A phenylalanine sits on a helix of the target, a STAS/SEC14 domain-containing protein from Microscilla, with a valine and a leucine nearby. These side chains form an oily patch, and elsewhere in the site a proline lies among glutamates. The binder was a 64-residue minibinder. Nothing here was made or measured in a lab: every structure and outcome was computed.

Target sequence: MLQELFNSDFCTISFNKSQQNIQIAWQTPPVAIENQDFKDSLSQLVLVIEAYQPVSLIINAEYFNFTIEPELQEWYQQNIITKYLEANIKKIGIIKPQDFVTGLSMEQMFKAVVSSGKISLSFFNDIDAVNDWLNEQEIAA

Starting binder: DKTLADWIRMFLEIRGKFSLAEFKRLLKYLSRMVDFESKKEPNPEAERLLKEFEEEYEKAKAKQ

Predicted starting complex, target first:
Amino acid sequence: MLQELFNSDFCTISFNKSQQNIQIAWQTPPVAIENQDFKDSLSQLVLVIEAYQPVSLIINAEYFNFTIEPELQEWYQQNIITKYLEANIKKIGIIKPQDFVTGLSMEQMFKAVVSSGKISLSFFNDIDAVNDWLNEQEIAA
Amino acid sequence: DKTLADWIRMFLEIRGKFSLAEFKRLLKYLSRMVDFESKKEPNPEAERLLKEFEEEYEKAKAKQ
Repeated sequence: MLQELFNSDFCTISFNKSQQNIQIAWQTPPVAIENQDFKDSLSQLVLVIEAYQPVSLIINAEYFNFTIEPELQEWYQQNIITKYLEANIKKIGIIKPQDFVTGLSMEQMFKAVVSSGKISLSFFNDIDAVNDWLNEQEIAA
Repeated sequence: DKTLADWIRMFLEIRGKFSLAEFKRLLKYLSRMVDFESKKEPNPEAERLLKEFEEEYEKAKAKQ
């Protein structure tokens, strides 16, 4: 069902052809994730998005344990969210991290795009909830 | 909808729910957020609340 496109110590990136979504799944790395590891992983995600042109994105952050500090949040907004918009991604479903501070930093990182309404973005407890939400829009159409 | 000051105020209200480690990590994160925003525009309310948050962390640390 999922085709794995990229695998590193920090994340996997997969494509679901039937649903036309990309999933990035953060992993528990053997070493502490740093800002450059985050940037490199998201740069790979952008390349995959450009190549596969998904309609939606799933961010599985369940095991993500990395505080995204404000400068990195701004970098993400300027360099990554702009690419989501350019690729016409309509929906982003996020599986919440277990770590509270990580989750807060992620919510802050997405605050502007959520407020803009340009992408429908929501946080969920598990993958089943995300898939139900993504399928609701597909069924209604 | 929530400003940085609104977030700090909320975390002060629920500070009893944090482990000491979480409290410390949250203080560090909020300090970076206040510093980042203050470089763009003065935010004395957030600065005041951050100072109060730090004081509450020191109280919680002293109980350990």

Residues numbered up to 64 below belong to the binder, and higher numbers to the target. At the start, the binder's first helix faced Phe100 and Leu104, while its second ran from Asp99 and Phe100 past Thr67 to Pro70 and Glu74. Each trial was built on the best design so far and compared with it.

## Trial 1: position 7

With p.Trp7Gln, the design scored above the starting binder. In the first helix, Trp7 had rested against the target's Leu104. Glutamine instead hydrogen-bonded to Gln108, and the binder's Met33 also came into contact with that residue. A smaller, polar side chain may have suited this border of the oily patch better. The swap was kept.

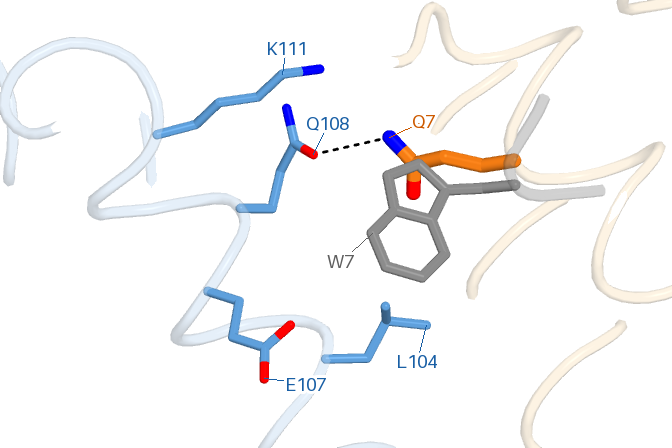
The p.Trp7Gln swap, with the old side chain in gray, the new one in orange and the target's Leu104, Glu107, Gln108 and Lys111 in blue. Here and below, any dashes link polar atoms that lie close in one sampled model; some don't hold up in repeat predictions, and the text doesn't count them.

## Trial 2: position 36

The swap p.Phe36Val gave a far poorer predicted binder. From the second helix, Phe36 had covered the target's Pro70, Glu71 and Glu74, whereas valine reached only Pro70. The Lys40–Glu74 salt bridge and the Gln7–Gln108 hydrogen bond also disappeared. Valine was probably too short to span this surface.

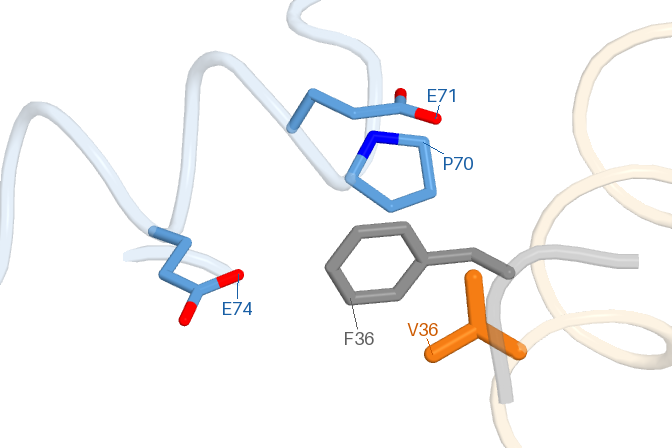
The p.Phe36Val swap beside the target's Pro70, Glu71 and Glu74.

## Trial 3: positions 26 and 36

Together, p.Leu26Lys and p.Phe36Met scored far below the best design so far. Leu26 had lain against the target's Phe100, and Phe36 across Pro70 and its neighbors. The variant could not be placed reliably on the target, so its contacts were unknown. A charge beside the oily patch or the loss of the ring could each have been costly.

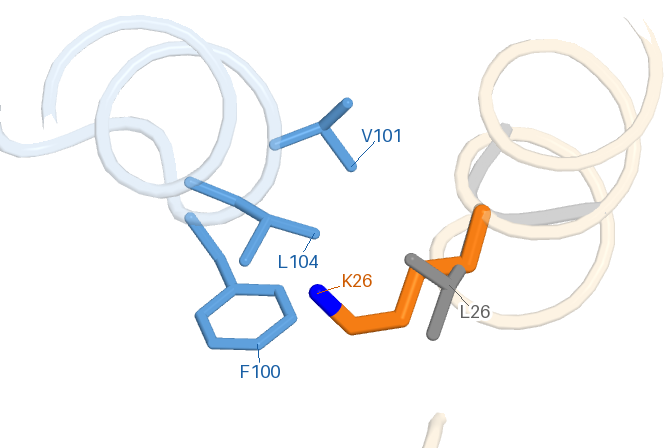
The p.Leu26Lys swap near the target's Phe100, Val101 and Leu104, with the variant overlaid on the earlier design's pose.

## Trial 4: position 1

The design scored about level after p.Asp1Glu. At the tip of the binder's opening loop, aspartate had only grazed the target's Lys111 and Ser115, and glutamate grazed Lys111. The charge was unchanged and the contact stayed marginal. Asp1 was retained.

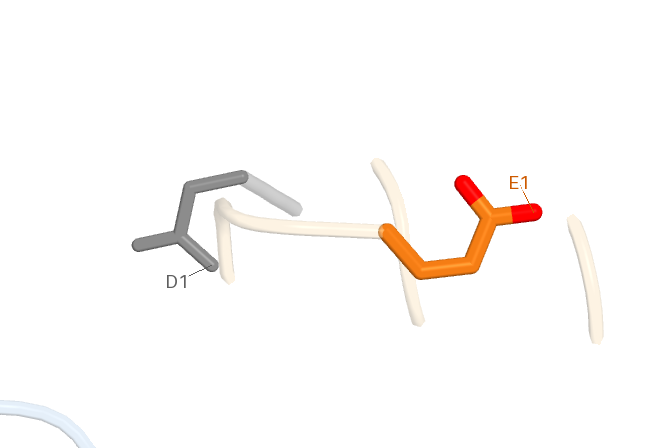
The p.Asp1Glu swap, with the old binder overlaid on the new pose and no target residue near enough to draw.

## Trial 5: positions 33 and 36

Combining p.Met33Ile with p.Phe36Trp made a poorer predicted binder. Isoleucine kept methionine's contact with the target's Pro70 but no longer reached Gln108, which also lost its hydrogen bond to Gln7. Tryptophan covered Pro70 and Glu71 but missed Glu74. Both positions gave up some surface, and this trial alone could not divide the blame.

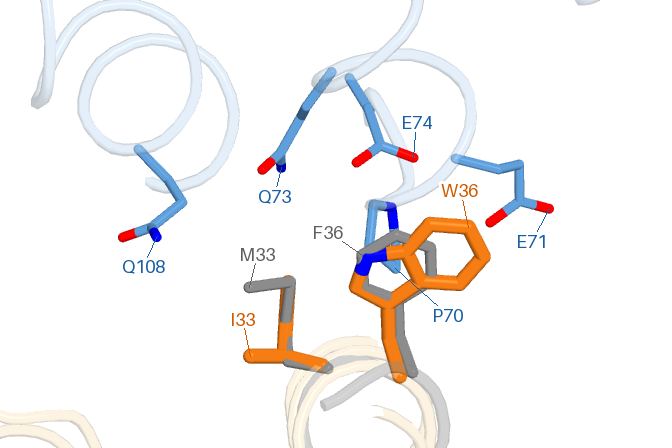
The p.Met33Ile and p.Phe36Trp swaps with the target's Pro70, Glu71, Gln73, Glu74 and Gln108.

## Trial 6: position 29

A design carrying p.Tyr29Trp scored far below the best design so far. Midway along the second helix, Tyr29 had nestled among the target's Thr67, Val101, Leu104 and Ser105 and hydrogen-bonded to Gln73. Tryptophan exchanged Val101 for Gln108 and bonded to the backbone of Ile68 instead of Gln73, while Leu26 came away from Phe100. The larger ring still made contacts, but it seemed to fit the spot less well.

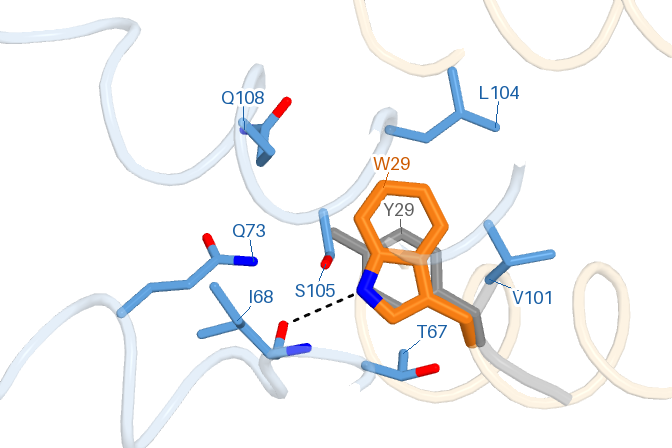
The p.Tyr29Trp swap among target residues including Thr67, Ile68, Gln73, Leu104 and Ser105.

## Trial 7: position 36

Predicted binding was essentially unchanged by p.Phe36Tyr. Tyrosine covered the target's Pro70, Glu71 and Glu74 as phenylalanine had, and added a hydrogen bond to Glu74. Elsewhere, Arg32 settled against Glu69 and Phe18 left Phe100. The ring appeared to matter more than the hydroxyl, and Phe36 stayed.

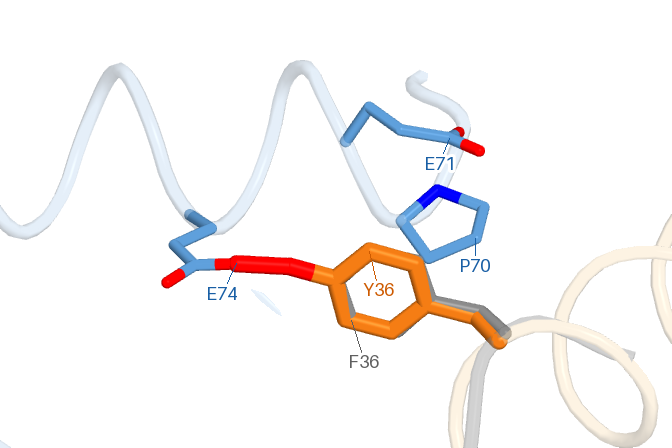
The p.Phe36Tyr swap next to the target's Pro70, Glu71 and Glu74.

## Trial 8: positions 1 and 2

The pair p.Asp1Ser and p.Lys2Met scored on a par with the best design so far. Like aspartate, serine only brushed the target's Lys111. Position 2 hydrogen-bonded to Lys111 through backbone both before and after, a kind of bond that can survive a change of side chain. Neither swap was kept.

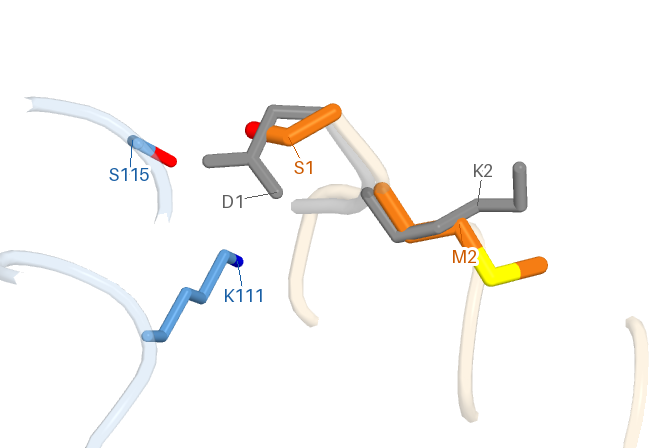
The p.Asp1Ser and p.Lys2Met swaps near the target's Lys111 and Ser115.

## Trial 9: positions 18 and 32

With p.Phe18Trp and p.Arg32Tyr, the design was a much poorer predicted binder. In the loop between the helices, tryptophan kept phenylalanine's contact with the target's Phe100. Tyr32 lay against Glu69 and Pro70 but could not replace arginine's salt bridges to Glu69 and Glu71. Leu26 also shifted from Phe100 to Val101, Tyr29 left Leu104, and Gln7 lost its bond to Gln108. Removing a positive charge from this acidic stretch was a plausible cause, though neither swap was tried alone.

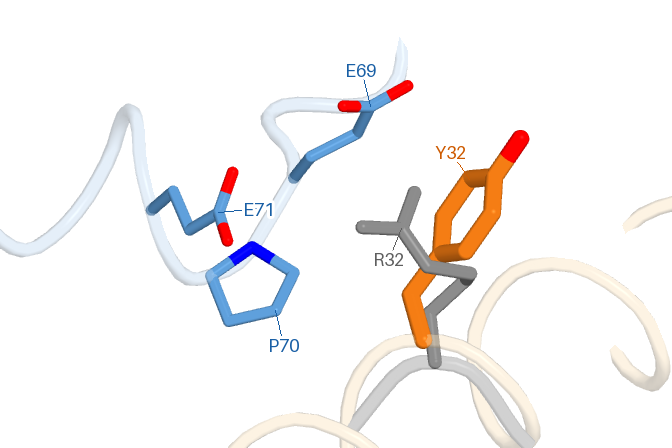
The p.Arg32Tyr swap facing the target's Glu69, Pro70 and Glu71.

## Trial 10: position 29

The swap p.Tyr29Asn scored far below the best design so far. Asparagine hydrogen-bonded to the target's Gln108 but gave up all of tyrosine's packing and its bond to Gln73. With larger and smaller replacements both faring badly, the site seemed to need tyrosine's particular shape and reach.

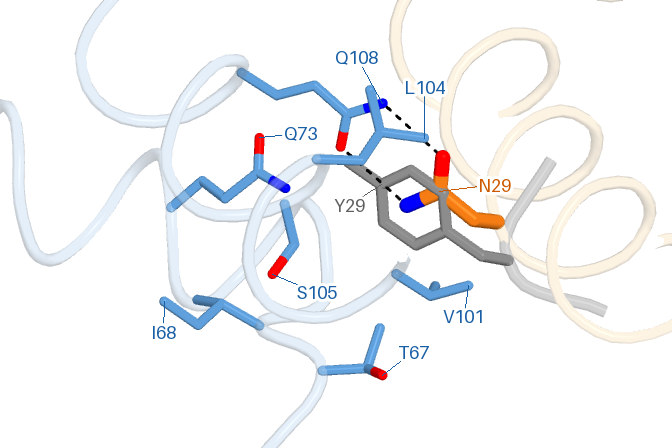
The p.Tyr29Asn swap amid target residues including Thr67, Gln73, Val101, Leu104 and Gln108.

## Trial 11: positions 11 and 28

Pairing p.Phe11Leu with p.Lys28Arg produced a better predicted binder. In the first helix, Phe11 had touched the target's Phe100 and Leu104, and leucine kept only Phe100. In the second, Lys28 had made no lasting contact, while arginine formed a salt bridge with Glu69. Leu26 gained Val101 as Tyr29 lost it, and Arg32 settled against Glu69. Either the new charge pair or the reduced bulk might have helped. Both swaps were carried forward.

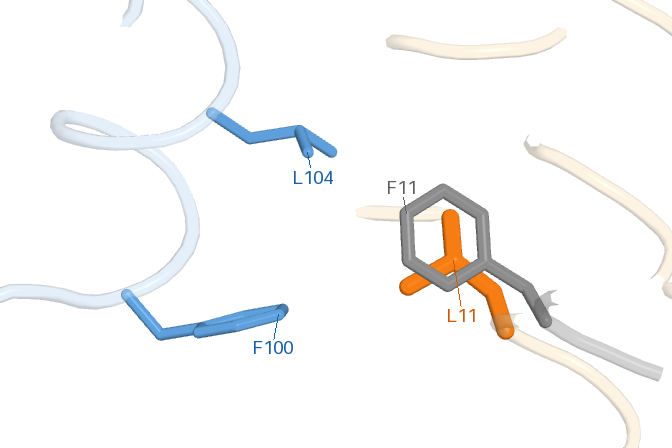
The p.Phe11Leu swap beside the target's Phe100 and Leu104.

## Trial 12: position 28

Reversing one of those swaps with p.Arg28Lys left the design scoring about the same. The salt bridge to the target's Glu69 faded to a glancing contact at no clear cost. This pointed to Leu11 as the likelier source of the previous gain, perhaps because a smaller side chain let the helices settle differently. Arg28 remained in the best design so far.

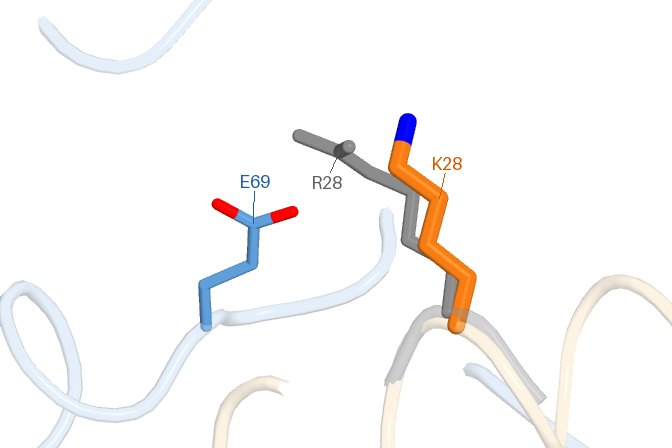
The p.Arg28Lys swap near the target's Glu69.

## Trial 13: position 33

After p.Met33Phe, the design scored below the best design so far. Phenylalanine touched the target's Pro70 and Gln108, just as methionine had, but the neighboring Arg32 lost contact with Pro70. Methionine's slender, flexible chain may have fitted between these residues more easily than a rigid ring or the branched isoleucine tried earlier.

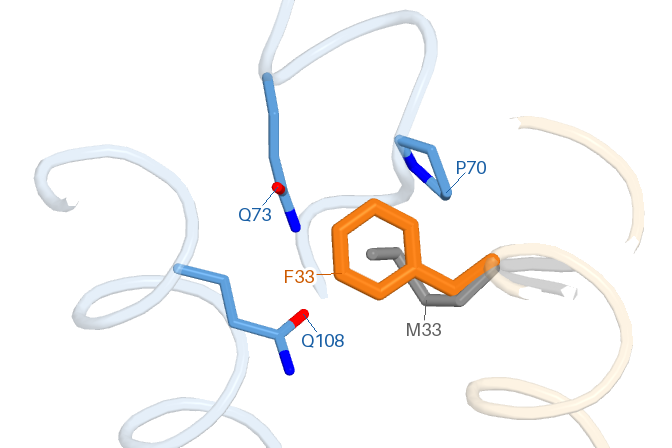
The p.Met33Phe swap with the target's Pro70, Gln73 and Gln108.

## Trial 14: positions 1 and 2

Neither a better nor a poorer predicted binder came from p.Asp1Asn with p.Lys2Leu. Where aspartate had skimmed the surface, asparagine leaned on the target's Lys111 and hydrogen-bonded to Ser115. Leu2 preserved the backbone bond to Lys111. Added contacts at a presumably mobile chain end seemed to be worth little, and the swaps were set aside.

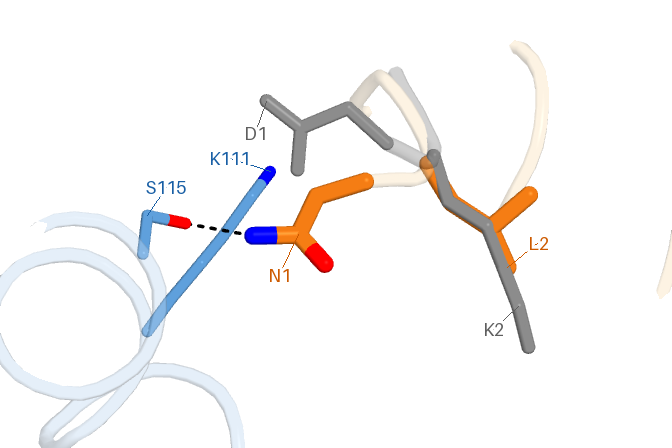
The p.Asp1Asn and p.Lys2Leu swaps alongside the target's Lys111 and Ser115.

## Trial 15: positions 22 and 26

The combination of p.Glu22Pro and p.Leu26Val scored below the best design so far. Early in the second helix, Glu22 had brushed the target's Phe100 and Val101, and proline made no lasting contact. Valine held Phe100 but lost leucine's reach to Val101, although Tyr29 regained Val101 and Leu11 picked up Leu104. The shorter side chain, proline's backbone constraint, or both could have been responsible.

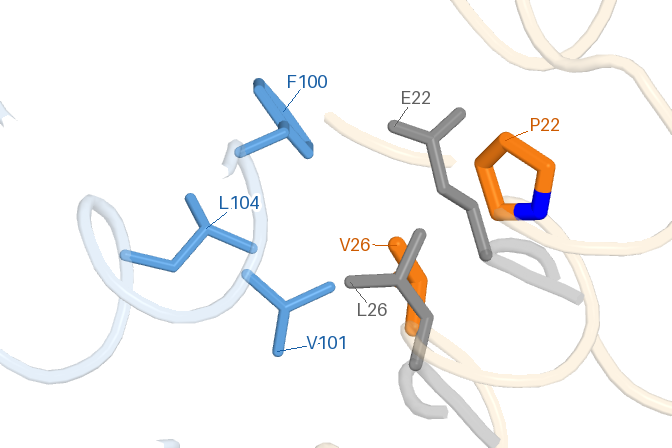
The p.Glu22Pro and p.Leu26Val swaps by the target's Phe100, Val101 and Leu104.

## Trial 16: positions 25 and 26

A far poorer predicted binder resulted from p.Arg25His with p.Leu26Ala. Histidine kept arginine's hydrogen bond to the target's Thr67 and its contact with Val101, but not the salt bridge to Asp99. Alanine lost Phe100 and scarcely reached Val101. The first helix gained contacts with Phe100 and Leu104, while Tyr29 left Leu104 and Arg32 packed less closely with Glu69. Losing a charge pair and oily cover together probably outweighed the gains.

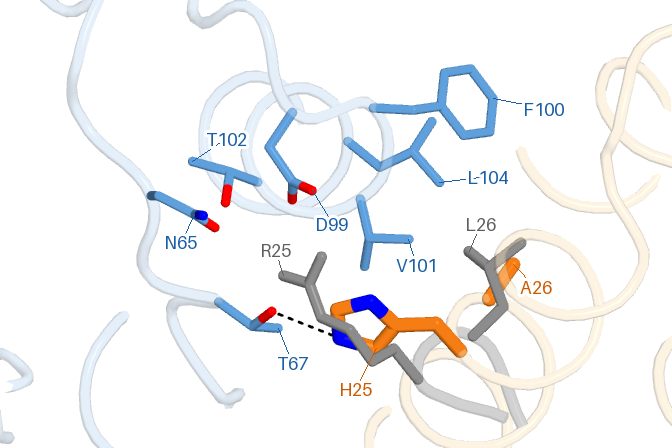
The p.Arg25His and p.Leu26Ala swaps among target residues including Thr67, Asp99, Phe100 and Val101.

## Trial 17: position 36

On its own, p.Phe36Trp scored roughly even with the best design so far and was not kept. This time tryptophan covered the target's Pro70, Glu71 and Glu74, as phenylalanine did. That cast suspicion on Ile33 for the drop in trial 5, although the surrounding design had changed since then.

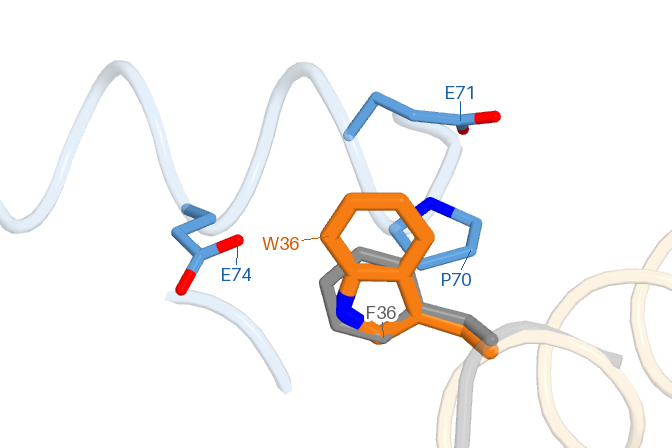
The p.Phe36Trp swap against the target's Pro70, Glu71 and Glu74.

## Trial 18: position 11

Predicted binding held steady with p.Leu11Ala. Alanine gave up leucine's contact with the target's Phe100. Gln7 gained hydrogen bonds to Glu107 and the backbone of Leu104, and Lys2 moved its backbone bond from Lys111 to Gln108. Tyr29 and Arg32 lost packing with Leu104 and Glu69, respectively. Bulk at position 11 appeared dispensable, but with no gain, Leu11 stayed.

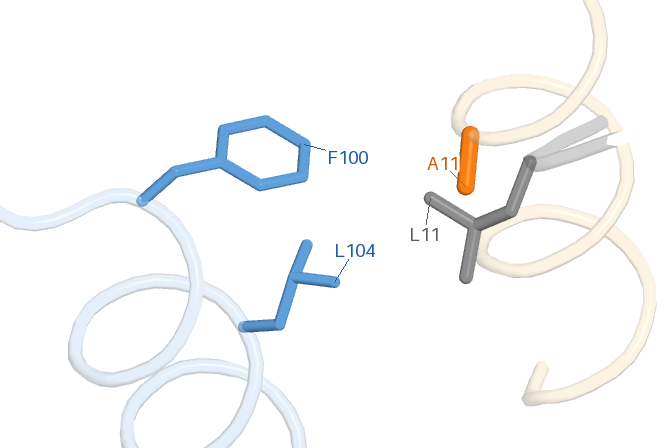
The p.Leu11Ala swap near the target's Phe100 and Leu104.

## The final design and what the target favors

The best design overall came from trial 11 and carried p.Trp7Gln, p.Phe11Leu and p.Lys28Arg. It scored far above the starting binder, with a confidently predicted interface. In its final model, Gln7 rested against Leu104 without the bond to Gln108, so that bond was an uncertain explanation for the first gain.

Final binder: DKTLADQIRMLLEIRGKFSLAEFKRLLRYLSRMVDFESKKEPNPEAERLLKEFEEEYEKAKAKQ

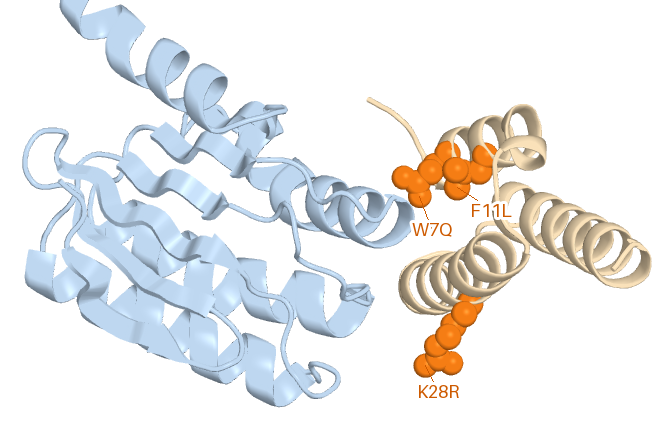
The final complex, with the target in pale blue, the binder in pale orange and side chains that differ from the start as orange spheres.

The predictions favored an interface carried by the binder's second helix. They preferred tyrosine at 29, reaching the target's Gln73, and flexible methionine at 33, between Pro70 and Gln108. Position 36 did well with any of three aromatic side chains over Pro70, Glu71 and Glu74. Less certainly, since they were only changed alongside other residues, they favored Leu26 against Phe100 and Val101, Arg25 opposite Asp99, and Arg32 opposite Glu69 and Glu71.

On the first helix, the predictions preferred less bulk: glutamine at 7, and leucine or alanine at 11. Position 28 accepted lysine or arginine, and positions 1 and 2 tolerated every swap tried. The changes to avoid, by these predictions, were resizing Tyr29, shrinking the ring at 36, stiffening position 33 and, more tentatively, shortening or charging Leu26 or removing the positive charges at 25 and 32.